# Substitutions at the interface of a minibinder and a Tsukamurella protein

## The starting design

The starting design was a helical minibinder of 68 residues that lay against a largely helical patch of its target, an endonuclease domain-containing protein from Tsukamurella ocularis. All structures and binding outcomes described here came from prediction, and none was measured.

Target sequence: MRAVLAEADGGAESPPETHVRLLLHRAGLTTFATQIVIDGGRYRLDLGAQACKVAVEYDGRDHADPAQQSLDATRRNTLRHEYGWEVIVVTAKILAEGSDELLRQVRSALDGRAAAAA

Starting binder sequence: MTLEEAIALLTPEQREEYGDLGIIAIEFHEDGRLSDREFIAYVNYLKGVIKAQGERNLAEARAREANQ

Modelled complex:
């Protein structure tokens, strides 16, 4: 039972990721969805506003090997430069200090993209 | 913690401790935007966030009292 749940939870949202999603909702930013699939599944975003192509990713890993760090950076750069996404990275420190900086960054990205899409 | 215990932590009195995020979490769970597992884990997480903030506020109050 637990092994099946662990496999089913491969994309499951962690509490800090839930916290981010709820903070955005409370601020009236209600267009964010989970599990956004890009390029037929080649890439997946945990949280994003599809219409504006703004993603918010929680990165709580204080310890990662250099190879994994490089892969994460390359993935985000590809999403930005080849798929046109704005990718905002949120750390545990940012969340611990409150939500103001997170919301400022997200609103700025959404405002810029909403103007361009109009 | 069970689903029922997690919901009980978000009573009106405890919503002042958890703020409006607890209310939103209940709404997301009712709408299917949070699974039972995700909701329970988040309530535990939020309780820790609020406890840490309360401990910081108490430490600040004690520091002010010590200056008198």
């Amino acid at each position: 039972m637990r092994a099946v749940l662990a496999e089913a939870d491969g994309g499951a949202e962690s509490p800090p990721e839930t916290h981010v999603r709820l903070l955005l909702h409370r601020a009236g930013l209600t267009t964010f969805a989970t599990q956004i699939v890009i390029d037929g599944g080649r890439y997946r975003l945990d949280l994003g506003a599809q219409a504006c192509k703004v993603a918010v990713e929680y990165d709580g890993r204080d310890h990662a090997d250099p190879a994994q760090q490089s892969l994460d950076a390359t993935r985000r750069n590809t999403l930005r430069h080849e798929y046109g996404w704005e990718v905002i990275v949120v750390t545990a420190k940012i969340l611990a200090e409150g939500s103001d900086e997170l919301l400022r960054q997200v609103r700025s990205a959404l405002d810029g993209r909403a103007a361009a899409a109009a | 913690m069970t689903l029922e215990e997690a919901i009980a932590l978000l009573t009106p009195e405890q919503r002042e401790e958890y703020g409006d995020l607890g209310i939103i979490a209940i709404e997301f769970h009712e709408d299917g935007r949070l699974s039972d597992r995700e909701f329970i884990a988040y309530v535990n997480y939020l309780k820790g966030v609020i406890k840490a903030q309360g401990e910081r506020n108490l430490a600040e109050a004690r520091a002010r009292e010590a200056n008198q």

From the binder's second helix, L21 rested on target L22, L23 and R26, I24 on target H25 and R26, and F28 on target R21, L22 and H25. In the following loop, binder R33 made a backbone hydrogen bond to target R21, and binder L34 lay against target T18.

From the third helix, binder E38 hydrogen-bonded to the backbone of target E13. Binder Y42 covered target P15, T18, H19 and L22 and hydrogen-bonded to the histidine, while binder Y45 met target P15, P16 and H19. Each design below carried substitutions in the running best binder, initially this one, and was compared with it.

## L46S

The verdict on L46S was reduced predicted binding. The leucine, in the third helix, had only grazed target H19, and the serine made no lasting contact. So light a contact hardly explained the loss, although serine may also have supported the helix less well than leucine.

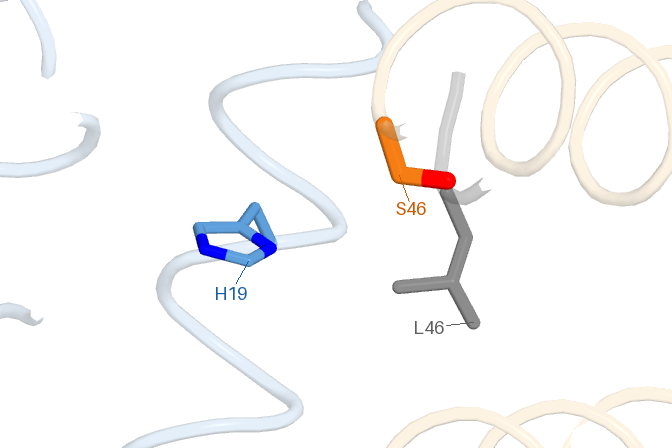
L46S beside target H19, with the old side chain in gray, the new one in orange and the target in blue. Each close-up shows one of several predicted models, with close polar atoms joined by dashes; the discussion ignores those that don't recur across predictions.

## A25G and E38G

Together, A25G and E38G were strongly unfavorable for predicted binding. Binder A25, in the second helix, had brushed target L22, and binder E38 had bonded to the backbone of target E13. The new design could not be placed reliably on the target. Glycine has no side chain to make such contacts and tends to loosen helices, so either substitution could have been responsible.

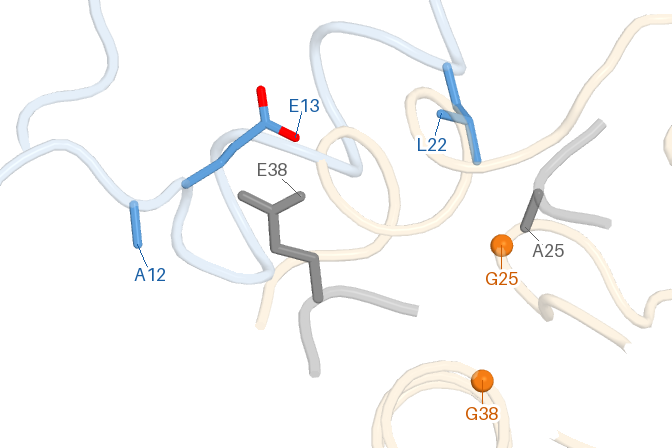
A25G and E38G overlaid on the earlier pose, with target A12, E13 and L22.

## A25N and R37K

Predicted binding after A25N and R37K was far worse than that of the running best, and no dependable binding mode emerged. Binder A25 had been in slight contact with target L22, as had binder R37, in the third helix, with target D9. Lysine preserved the positive charge, making a polar asparagine beside the target leucine the more plausible cause, though the two were not separated.

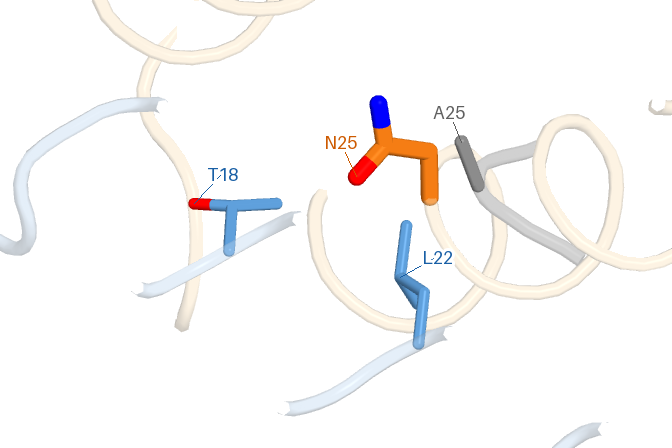
A25N with target T18 and L22.

## Y42D

For Y42D, the computed verdict was greatly reduced binding. The tyrosine had spanned target P15, T18, H19 and L22 and hydrogen-bonded to the histidine, whereas the aspartate design had no well-defined position on the target. A short, charged side chain probably could neither cover this largely nonpolar surface nor tolerate burial against it.

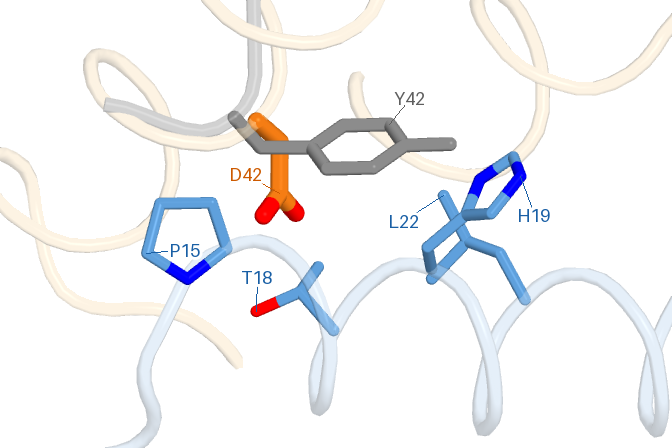
Y42D overlaid on the earlier pose, with target P15, T18, H19 and L22.

## F28Y

F28Y was about neutral for predicted binding and was not carried forward. The ring, in the second helix, still lay against target R21, L22 and H25, and the tyrosine added a hydrogen bond to that histidine. The bond may only have repaid the cost of drawing the hydroxyl away from water.

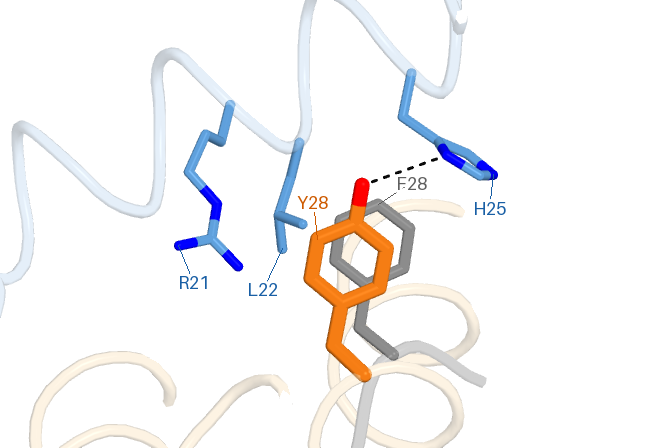
F28Y with target R21, L22 and H25.

## I24V

After I24V, modelled binding was on par with that of the running best, which was retained. Isoleucine had reached from the second helix to target H25 and R26, while the smaller valine met target L22 and H25. One nonpolar contact apparently compensated for another.

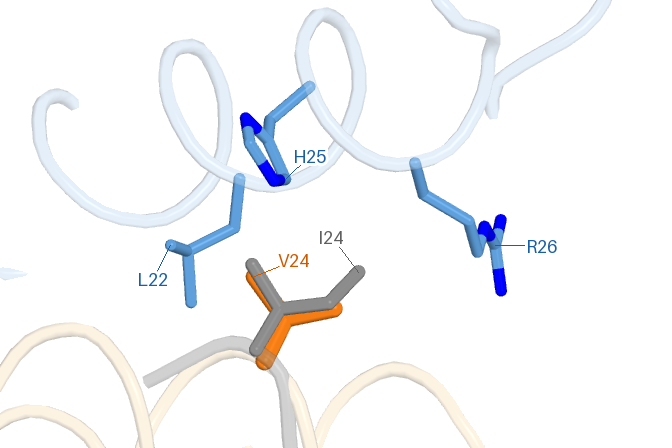
I24V with target L22, H25 and R26.

## A25L and A41K

The verdict on A25L with A41K was a large fall in predicted binding. These alanines, in the second and third helices, had just reached target L22 and P15, respectively, and their replacement left no credible arrangement of the complex. A larger side chain may have crowded the interface or the binder's own helices, but this design alone could not show which substitution mattered.

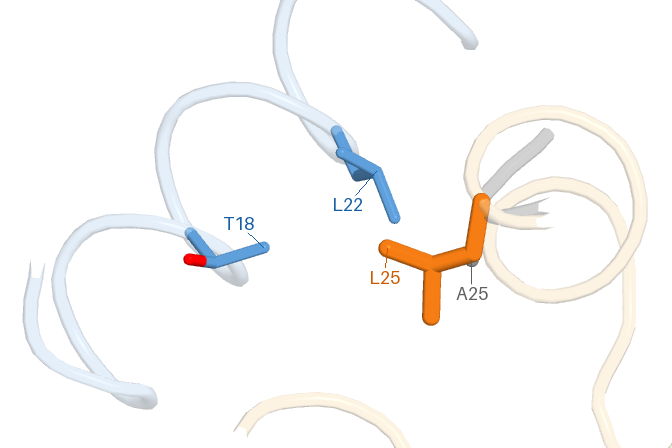
A25L overlaid on the earlier pose, with target T18 and L22.

## L21M and Y45W

The pair L21M and Y45W was roughly neutral for computed binding and was not kept. Methionine preserved the leucine's contacts with target L22, L23 and R26 and extended to target H19. Tryptophan covered target P15, P16 and H19, as tyrosine had. Both sites seemed to accept similar chemistry, although opposing effects could have cancelled.

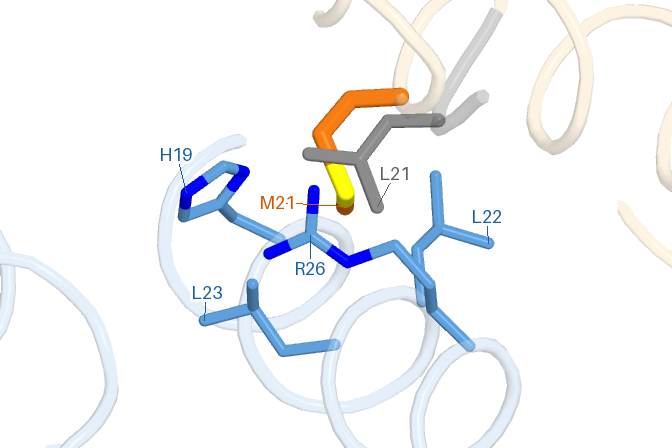
L21M with target H19, L22, L23 and R26.

## D20Y and Y42F

With D20Y and Y42F, predicted binding was better than that of the running best, and both were carried forward. In the second helix, aspartate had scarcely reached target R26, whereas tyrosine lay against it. Phenylalanine kept the ring contacts with target P15, T18, H19 and L22 but lacked the hydrogen bond to the histidine, which binder Y45 now supplied. Binder L21 lost contact with target R26. The gain could have come from covering the arginine, from removing a hydroxyl at a closely packed site, or from both.

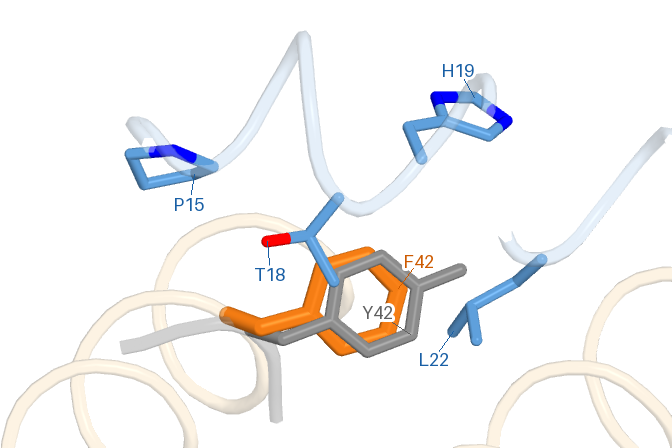
Y42F with target P15, T18, H19 and L22.

## Y20E

The verdict on Y20E was improved predicted binding, and this design became the running best. Glutamate stayed against target R26, as tyrosine had, and added a salt bridge to it. Being longer than the original aspartate, it probably brought a polar group within better reach of the arginine. Elsewhere, binder E17 gained contact with target L23 and binder R56 with target A96, while binder I24 lost a contact with target L22.

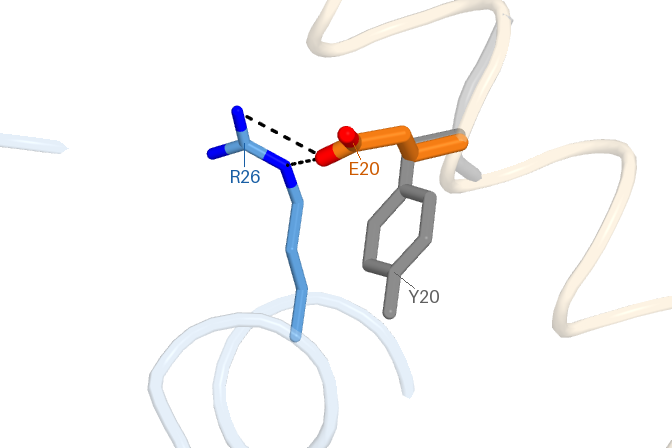
Y20E with target R26.

## R33Y and L34A

In combination, R33Y and L34A were unfavorable for modelled binding. The loop lost both its backbone hydrogen bond to target R21 and its packing against target T18, and neither new residue engaged the target consistently. The bond from binder E38 to the target E13 backbone also disappeared, although binder F42 made firmer contact with target P15. The original loop may have helped to position the start of the third helix, but neither substitution could be singled out.

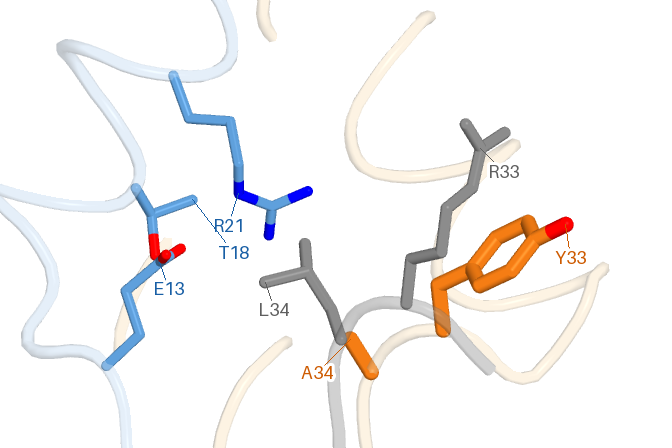
R33Y and L34A with target E13, T18 and R21.

## G19A

Binding after G19A was predicted to be about level with that of the running best, so glycine stayed. Neither residue at this second-helix position made a persistent target contact, and alanine's greater preference for helices brought no evident benefit.

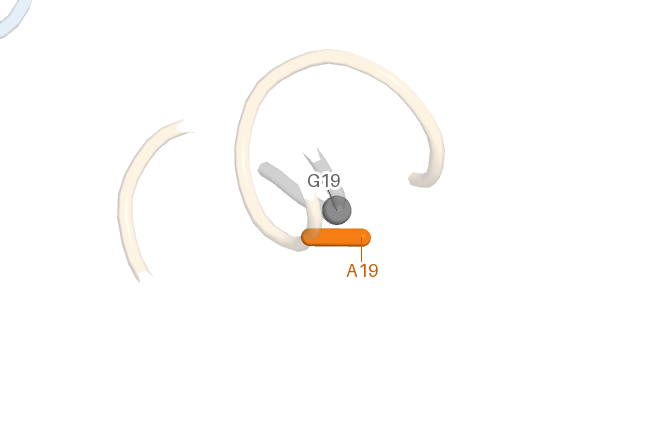
G19A, with no target residue near enough to be drawn.

## E38D

For E38D, the computed verdict was essentially unchanged binding, and glutamate was retained. The shorter aspartate still hydrogen-bonded to the backbone of target E13, suggesting that either carboxylate could serve. Binder R56 lost its packing against target A96 at no apparent cost.

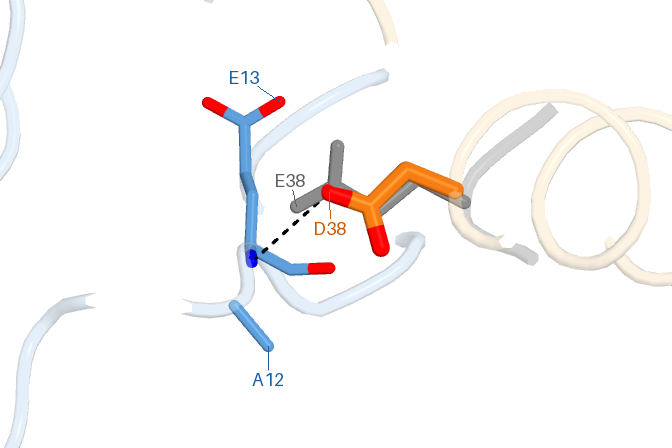
E38D with target A12 and E13.

## E38D and R62L

E38D paired with R62L was neutral for predicted binding, and neither was adopted. Aspartate again bonded to the backbone of target E13, this time also pressing against that residue and bringing the negative charges close. Added packing and repulsion may have offset each other. Binder position 62, late in the third helix, had no regular target contact as either arginine or leucine.

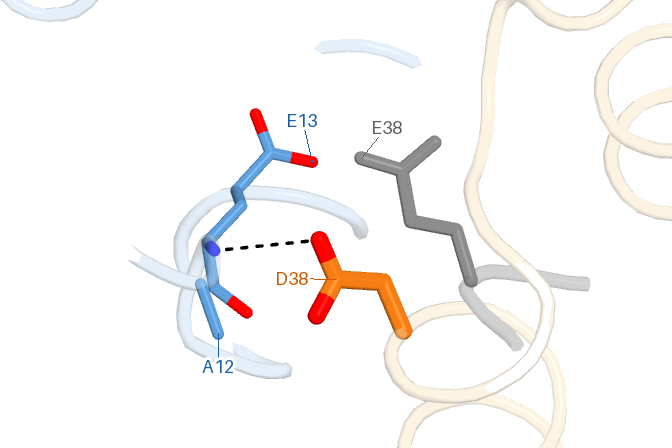
E38D in the paired design, with target A12 and E13.

## L21I

Modelled binding after L21I roughly matched that of the running best, which stood. Isoleucine kept the contacts with target L22 and L23 and added target R26, while binder F42 settled against target P15. As with methionine earlier, nonpolar character seemed to matter more here than exact shape.

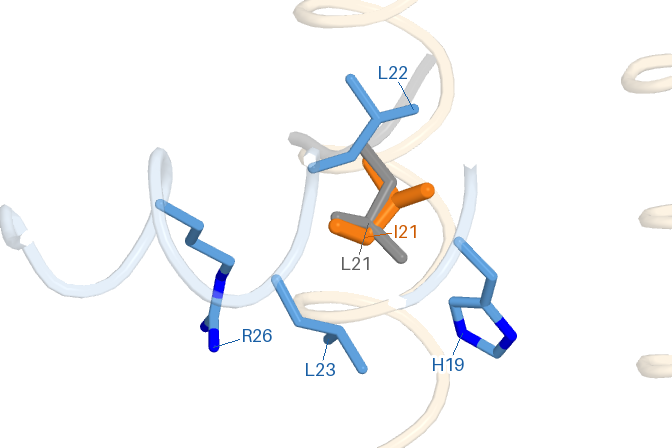
L21I with target H19, L22, L23 and R26.

## L9N and N44E

The verdict on L9N with N44E was no clear change in predicted binding, and the pair was set aside. These positions, in the first and third helices, had no sustained target contact before or after. Binder R37 came to rest on target D9 and binder R56 lost its packing on target A96, with no evident net effect.

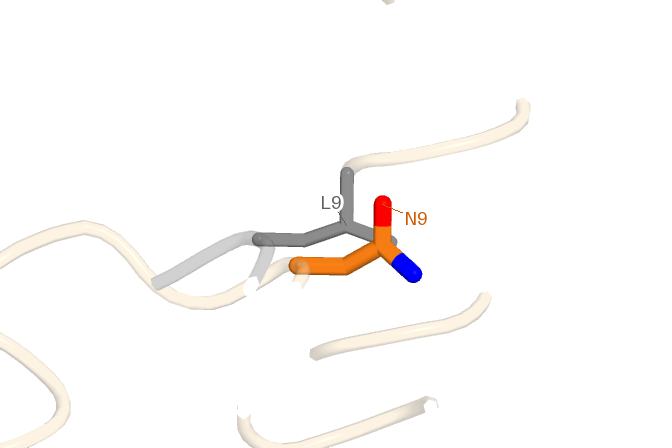
L9N, with no target residue near enough to be drawn.

## E20Q

E20Q was approximately neutral for computed binding, so glutamate remained. Glutamine still lay against target R26 and replaced the salt bridge with a hydrogen bond. This suggested that the earlier advantage of glutamate lay in its length and polar tip, and did not require a negative charge.

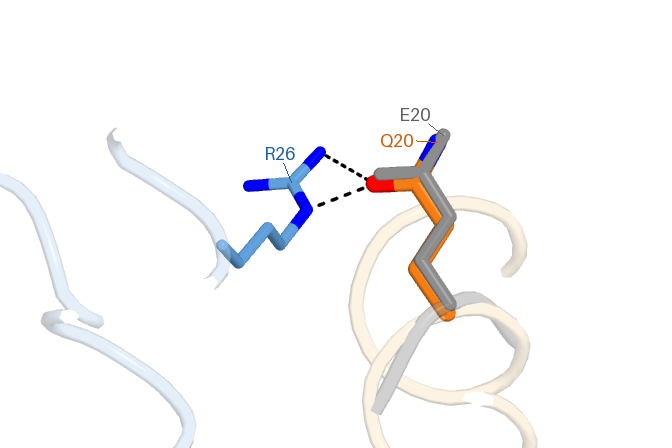
E20Q with target R26.

## Y45A

After Y45A, predicted binding was far worse than that of the running best. The tyrosine had covered target P15, P16 and H19 and hydrogen-bonded to the histidine, and with alanine the binder's placement became uncertain. Aromatic rings pack well against proline, and tryptophan had been tolerated here alongside L21M, so the loss of a broad ring was the likely cause.

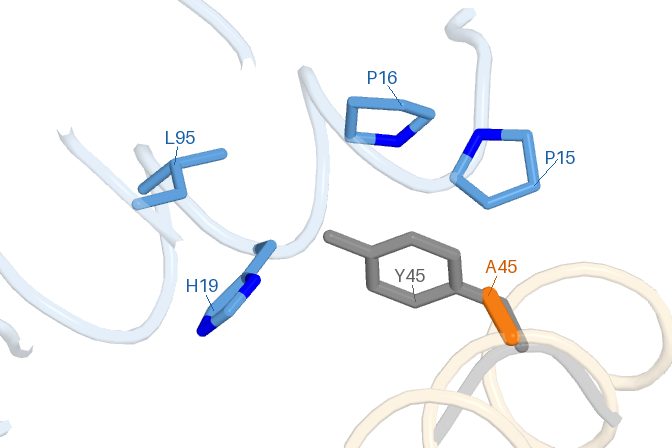
Y45A overlaid on the earlier pose, with target P15, P16, H19 and L95.

## A41K

The verdict on A41K alone was little change in predicted binding, and it was not kept. Like alanine, lysine only skimmed target P15, perhaps because its flexible chain could turn toward solvent. Binder F42 gained packing against the same proline. This tolerance pointed to A25L as the cause of the earlier large loss when the two were combined, although the running best had changed in between.

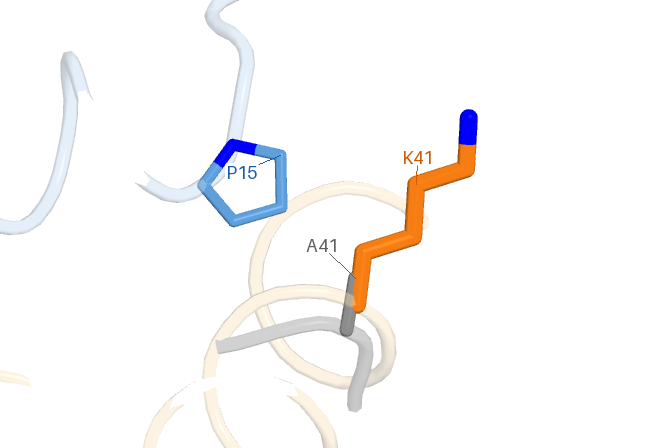
A41K with target P15.

## The final design: D20E and Y42F

The best design overall was the one produced by Y20E. It differed from the start by D20E and Y42F, and its predicted binding was far better.

Final binder sequence: MTLEEAIALLTPEQREEYGELGIIAIEFHEDGRLSDREFIAFVNYLKGVIKAQGERNLAEARAREANQ

In its confidently modelled interface, binder L21, I24, F28, L34, F42 and Y45 covered the target's helical surface from P15 to R26. Binder E17 and E20 formed salt bridges with target R26, as did binder R37 with target D9. Hydrogen bonds joined binder E17 to target S99, binder Y45 to target H19, and binder R56 to the backbone of target A96. Binder R33 and E38 kept their original bonds.

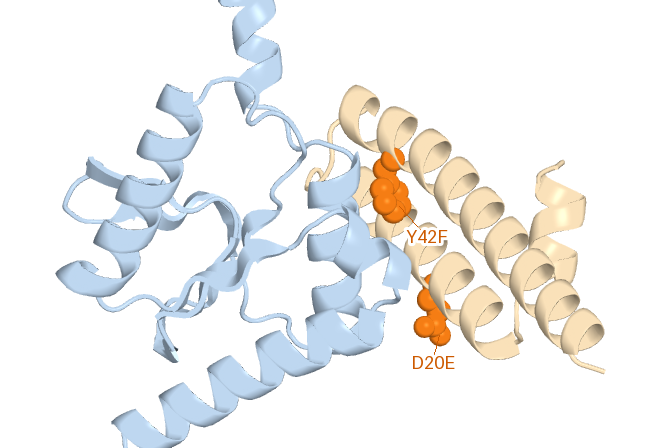
The final complex, with the target in pale blue, the binder in pale orange and the side chains changed by D20E and Y42F as orange spheres.

## What this target wants from a binder

The predictions favored aromatic rings at binder positions 42 and 45, over target P15, P16, T18, H19 and L22. Phenylalanine or tyrosine served at 42, and tyrosine or tryptophan at 45. Along the binder's second helix, they accepted aliphatic side chains at 21 and 24 and either phenylalanine or tyrosine at 28. At binder position 20 they favored glutamate or glutamine, both long enough to make a polar contact with target R26. Either acidic residue at binder position 38 could bond to the target E13 backbone.

The clearest changes to avoid were replacing the binder's rings with aspartate at 42 or alanine at 45. The predictions also favored keeping binder R33 and L34 in the loop and alanine at binder position 25, where every replacement accompanied a large loss, although the evidence for these positions came only from paired substitutions.